Engineer: An arginine stands out on this target, an FHA domain-containing protein from Phycisphaerae: it is a positive charge set among phenylalanine, proline, methionine and isoleucine. What does the starting antibody put against it? Here are the sequences, with residues numbered sequentially along each chain.
Target: MSYWLVMKTADAGERPFPISKERTVIGRGPRSDLRIAMPTVAQRHCELILRKDELQLTDLGSDEGTLRNGHRVEHAKLGHSDQLTVGPITFEVRVTRESPGALPELKTGRKASPDPTP
Starting antibody, heavy and light variable domains: VH: QVQLKQSGPGLVQPGGSLSITCTVSGFPLATSEIHWVRQSPGKGLEWLGVIIEYGILMYNTPFTSRLSINKDNSKSQVFFKMNSLQSNDTAIYYCARRERVGDTYFAYWGQGTLVTVSA VL: DIQMTQSPVILSVSPGERVSFSCRASQSISNKLHWYQQRTNGSPRLLIKYASELVSGIPSRFSGSGSGTDFTLSINSVESEDIADYYCQQFSLTVFTFGAGTKLELK

Analyst: Heavy Glu33 forms a salt bridge with that arginine, target Arg15, while heavy CDR-H2 covers the greasy surface beside it. All of this, structures and binding effects alike, is calculated; nothing has been measured.

Engineer: Take heavy I56K + light L93I. Does the pair reduce the binder's affinity for the target?

Analyst: Yes, predicted affinity falls sharply, and the starting design stays the incumbent. Heavy Ile56 sits in CDR-H2 against target Met7, Phe17, Ile36 and Ile89; light Leu93, in CDR-L3, touches target Gly101. The model can't place the new side chains reliably. A charged lysine probably suits that oily pocket poorly, but the two substitutions aren't separated.

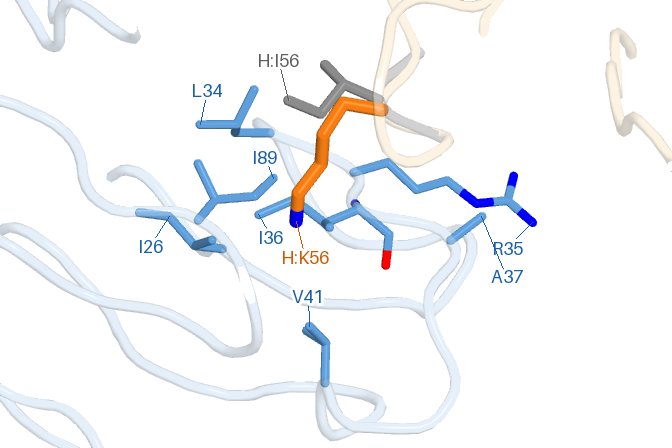
Heavy I56K laid onto the earlier design's pose near target Leu34, Ile36 and Ile89, with the old side chain gray, the new one orange and the target blue. Here and below, any dashes link polar atoms that lie close in one sampled model; the text follows the consensus of the predictions, so the two can differ.

Engineer: Would one anticipate the heavy Y54L variant to bind the target less well than the incumbent?

Analyst: Yes, much weaker binding is anticipated, so tyrosine stays. Heavy Tyr54, also in CDR-H2, lies over target Met7, Met38, Pro88 and Ile89. Leucine is greasy too, yet its modelled position is unreliable, and the contacts don't explain so large a drop.

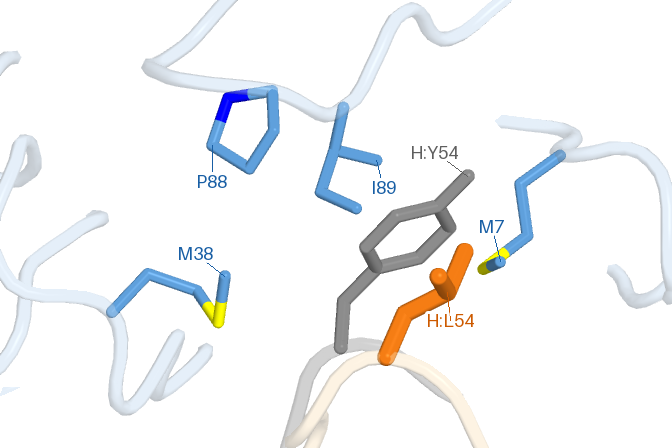
Heavy Y54L beside target Met7, Met38, Pro88 and Ile89.

Engineer: Suppose someone swaps in heavy E53D + heavy I56T. Is that an upgrade for binding?

Analyst: No, a large downgrade is predicted, and the incumbent stands. Heavy Glu53 rests on target Met7 and Thr9, and its side chain hydrogen-bonds to the backbone of target Ala10. Heavy Ile56 fills the greasy pocket. Neither replacement settles into a trustworthy position. Threonine is smaller and more polar than isoleucine, which may cost packing, though aspartate could share the blame.

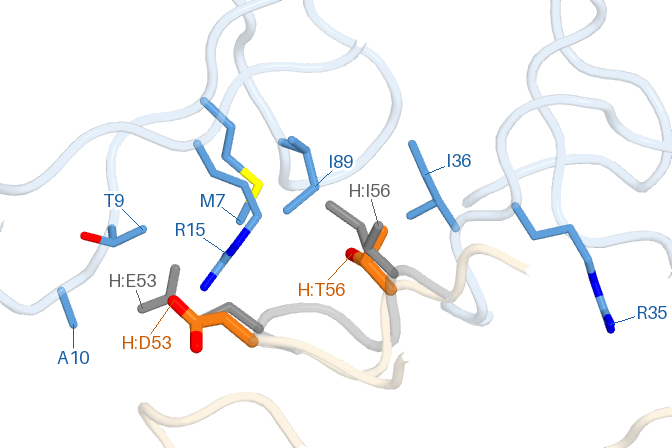
Heavy E53D and I56T near target Met7, Thr9, Ala10, Ile36 and Ile89.

Engineer: Quick sanity check on heavy E53D + heavy R98L: gain, loss, or wash?

Analyst: A predicted loss, plain rather than large; neither substitution is kept. Glu53 has the contacts just described, while heavy Arg98, in CDR-H3, sits near target Arg15, like charge facing like. Removing that repulsion might sound helpful, but any benefit doesn't show in the pair. Aspartate keeps the charge on a shorter side chain, which may not reach as well. With no dependable pose, this remains a guess.

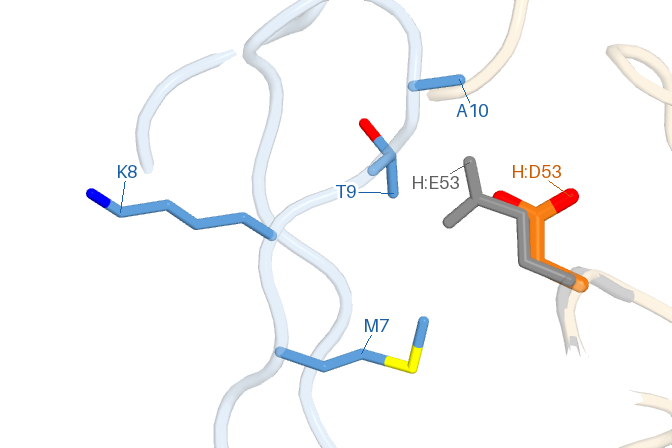
Heavy E53D beside target Met7, Lys8, Thr9 and Ala10.

Engineer: Does heavy E99Q reduce the binder's affinity for the target?

Analyst: No, predicted affinity holds about steady, and glutamate remains in the incumbent. Heavy Glu99, in CDR-H3, has a salt bridge with target Lys111 and a backbone hydrogen bond to target Ala112. Glutamine gives up the charge pairing, but its side chain hydrogen-bonds to target Asp115 and to the backbone of target Ser113 and Pro114. The new polar contacts may roughly offset the lost one.

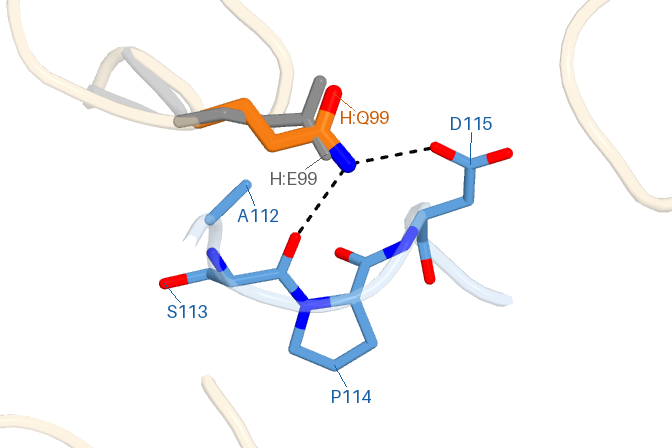
Heavy E99Q, with the old binder laid onto the new pose, near target Ala112, Ser113, Pro114 and Asp115.

Engineer: Would one anticipate the heavy Y59F + light S56E variant to bind the target less well than the incumbent?

Analyst: No, comparable binding is anticipated, and neither substitution is adopted. Heavy Tyr59, in CDR-H2, only grazes target Arg35; phenylalanine rests more fully on it. Light residue 56, in CDR-L2, has no lasting target contact as serine or as glutamate. The extra packing on the arginine seems to be worth little here.

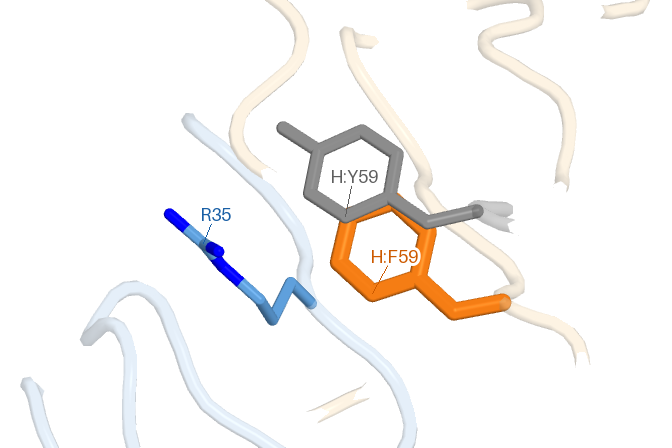
Heavy Y59F beside target Arg35.

Engineer: Suppose someone swaps in heavy Y54I + heavy I56L. Is that an upgrade for binding?

Analyst: No, a large downgrade is predicted, so both original residues stay. These are the two CDR-H2 neighbors over target Met7 and Ile89. Both replacements are greasy, so polarity can't be the problem; a change of shape may be, but the new pose is too uncertain to show it or to say which substitution hurts.

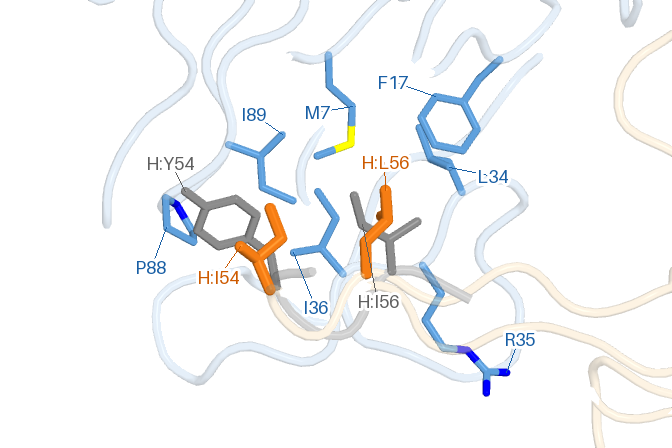
Heavy Y54I and I56L near target Met7, Phe17, Ile36, Pro88 and Ile89.

Engineer: Quick sanity check on heavy V101L: gain, loss, or wash?

Analyst: A predicted loss, and valine stays. Heavy Val101, in CDR-H3, packs against target Thr9 and makes a backbone hydrogen bond with target Gly109. Leucine is just as greasy but larger, so crowding is a plausible cause. Its own contacts can't be read with confidence.

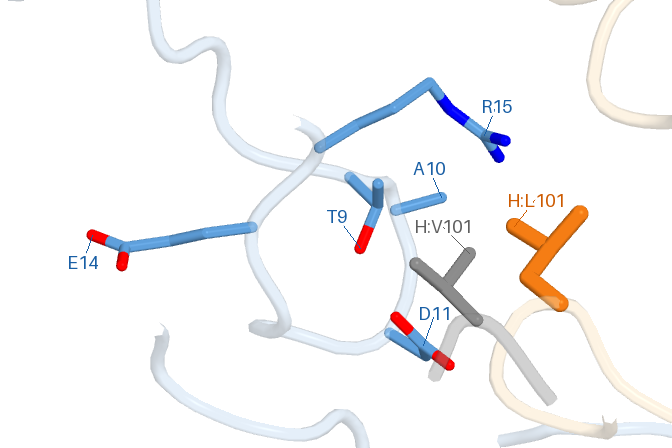
Heavy V101L near target Thr9, Ala10, Asp11, Glu14 and Arg15.

Engineer: Does heavy G55N reduce the binder's affinity for the target?

Analyst: No, predicted affinity increases, and Asn55 joins the incumbent. Heavy Gly55, in CDR-H2, merely brushes target Arg35, Ile36 and Ala37. Asparagine packs on target Ala37 and Met38, and hydrogen-bonds to the backbone of Ala37 through both its side chain and its own backbone. A polar side chain probably helps by meeting exposed backbone that glycine can't reach.

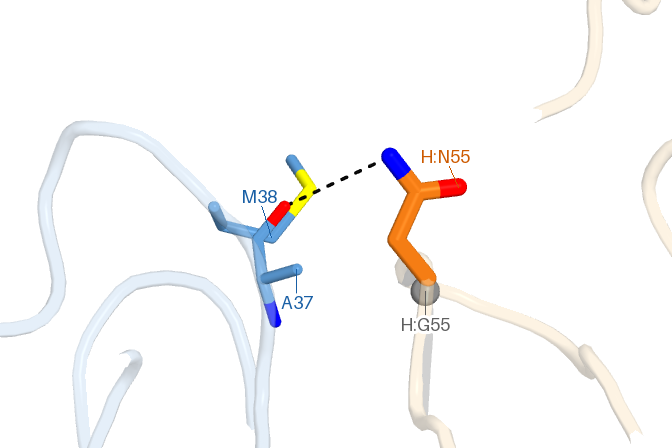
Heavy G55N beside target Ala37 and Met38.

Engineer: Would one anticipate the light T94D variant to bind the target less well than the incumbent?

Analyst: No; better binding is anticipated, and Asp94 is carried forward. Light Thr94, in CDR-L3, has no lasting target contact. Aspartate forms a salt bridge with target Arg15 and packs on target Pro18. The likely reason is simple charge pairing: a negative group now faces the arginine.

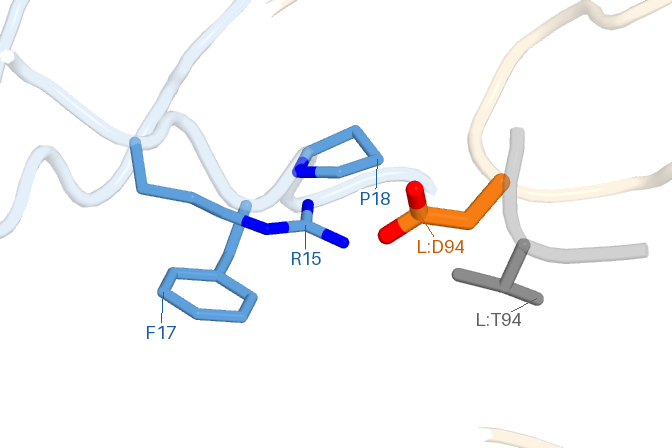
Light T94D near target Arg15, Phe17 and Pro18.

Engineer: Suppose someone swaps in heavy Y54G + heavy M58L. Is that an upgrade for binding?

Analyst: Yes, an upgrade is predicted, and both substitutions are kept. Tyr54 packs on target Met7, Pro88 and Ile89, whereas glycine barely meets the surface. At position 58, leucine packs on target Phe17 as methionine did. Nearby, heavy Ile56 gains target Phe91, heavy Tyr59 packs on target Arg35, and the backbone of heavy Thr64 hydrogen-bonds to Arg35. Losing tyrosine's bulk may let the loop settle closer, but the pair doesn't show which substitution helps.

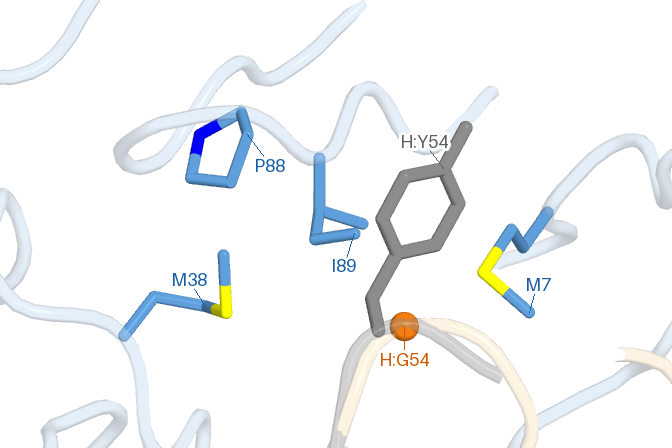
Heavy Y54G near target Met7, Met38, Pro88 and Ile89.

Engineer: Quick sanity check on heavy E53R: gain, loss, or wash?

Analyst: A large predicted loss, so glutamate stays. Glu53 packs on target Thr9, and its side chain hydrogen-bonds to the backbone of target Ala10. Arginine trades these for a hydrogen bond to the backbone of target Lys8. Putting a positive charge beside that lysine is probably unfavorable.

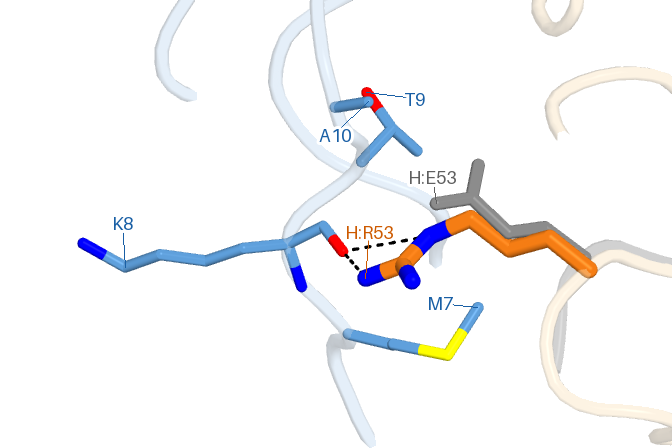
Heavy E53R near target Met7, Lys8, Thr9 and Ala10.

Engineer: Does heavy G102T + light S92R reduce the binder's affinity for the target?

Analyst: No, predicted affinity increases, and both join the incumbent. Heavy Gly102, in CDR-H3, and light Ser92, in CDR-L3, have no lasting target contacts. Thr102 just grazes target Leu106, while the Arg92 side chain hydrogen-bonds to the backbone of target Pro100. The whole pose also shifts, and heavy Leu58 now reaches target Leu34. Arginine's new hydrogen bond is the clearer candidate, but the credit can't be divided.

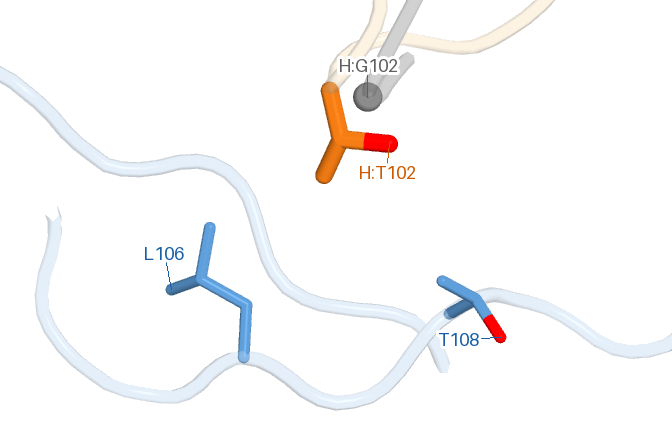
Heavy G102T near target Leu106 and Thr108.

Engineer: Would one anticipate the light D94E variant to bind the target less well than the incumbent?

Analyst: No, comparable binding is anticipated, and aspartate stays. Glutamate keeps both the salt bridge with target Arg15 and the packing on target Pro18. The negative charge seems to matter more than the side chain's length.

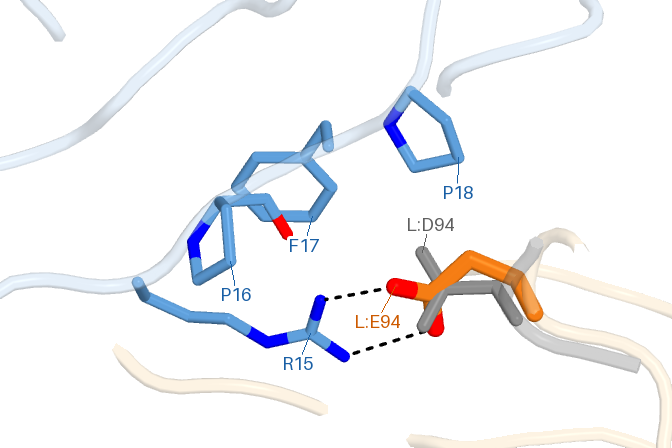
Light D94E near target Arg15, Pro16, Phe17 and Pro18.

Engineer: Suppose someone swaps in heavy R100T. Is that an upgrade for binding?

Analyst: No, more of a wash by prediction, and arginine stays. In the incumbent's current pose, heavy residue 100, in CDR-H3, has no lasting target contact, and threonine makes none either. With nothing gained or lost there, a steady result is unsurprising.

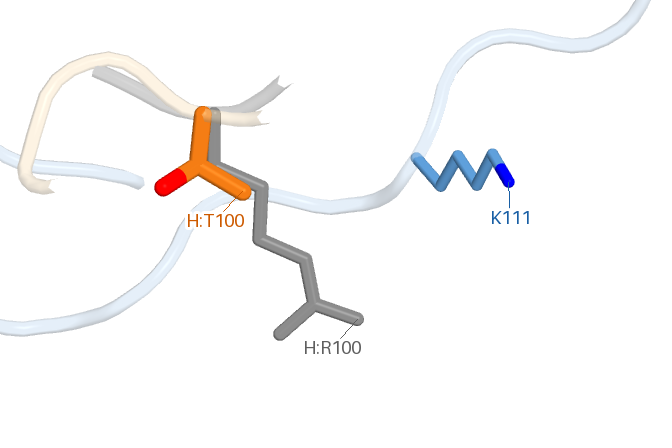
Heavy R100T near target Lys111.

Engineer: Quick sanity check on heavy E33D + heavy L58F: gain, loss, or wash?

Analyst: A large predicted loss; both substitutions are dropped. Heavy Glu33, in CDR-H1, holds its salt bridge with target Arg15, and heavy Leu58 packs on target Phe17 and Leu34. Aspartate is shorter and phenylalanine bulkier, so either could disturb its contact. The model gives no dependable pose to tell them apart.

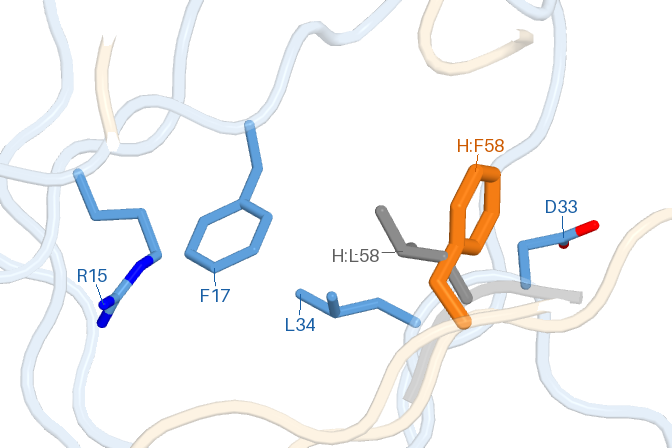
Heavy L58F near target Arg15, Phe17, Asp33 and Leu34.

Engineer: Which design stands at the end, and what does it carry?

Analyst: The incumbent with heavy Y54G, G55N, M58L and G102T plus light S92R and T94D is predicted to bind far better than the starting antibody.
Final design: VH: QVQLKQSGPGLVQPGGSLSITCTVSGFPLATSEIHWVRQSPGKGLEWLGVIIEGNILLYNTPFTSRLSINKDNSKSQVFFKMNSLQSNDTAIYYCARRERVTDTYFAYWGQGTLVTVSA VL: DIQMTQSPVILSVSPGERVSFSCRASQSISNKLHWYQQRTNGSPRLLIKYASELVSGIPSRFSGSGSGTDFTLSINSVESEDIADYYCQQFRLDVFTFGAGTKLELK

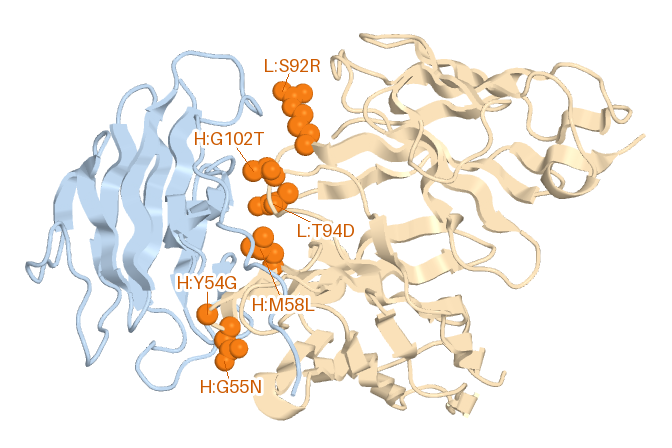
The whole final complex, with the target pale blue, the binder pale orange and the side chains that differ from the start shown as orange spheres.

Engineer: So what does this target want from a binder?

Analyst: The predictions favor negative charge around target Arg15. Light 94 works as aspartate or glutamate, and heavy Glu33 is worth keeping, though its only replacement was tested alongside another. They also favor a greasy heavy CDR-H2: isoleucine at 56, where lysine, threonine and leucine all appear in losing pairs, and leucine at 58, with phenylalanine there in doubt. Heavy 55 wants asparagine, to meet the backbone of target Ala37. Heavy 53 wants glutamate; arginine is the clear thing to avoid, and aspartate is suspect but never tested alone.

Heavy 54 is the puzzle. Leucine alone fails in the starting design, yet glycine succeeds later, alongside M58L and in a changed background, so lost contact area isn't always lost affinity. In CDR-H3, valine at 101 is favored over leucine, while 99 and 100 tolerate the changes tried. Light Arg92 is a promising reach to the backbone of target Pro100, with its credit still shared with heavy Thr102.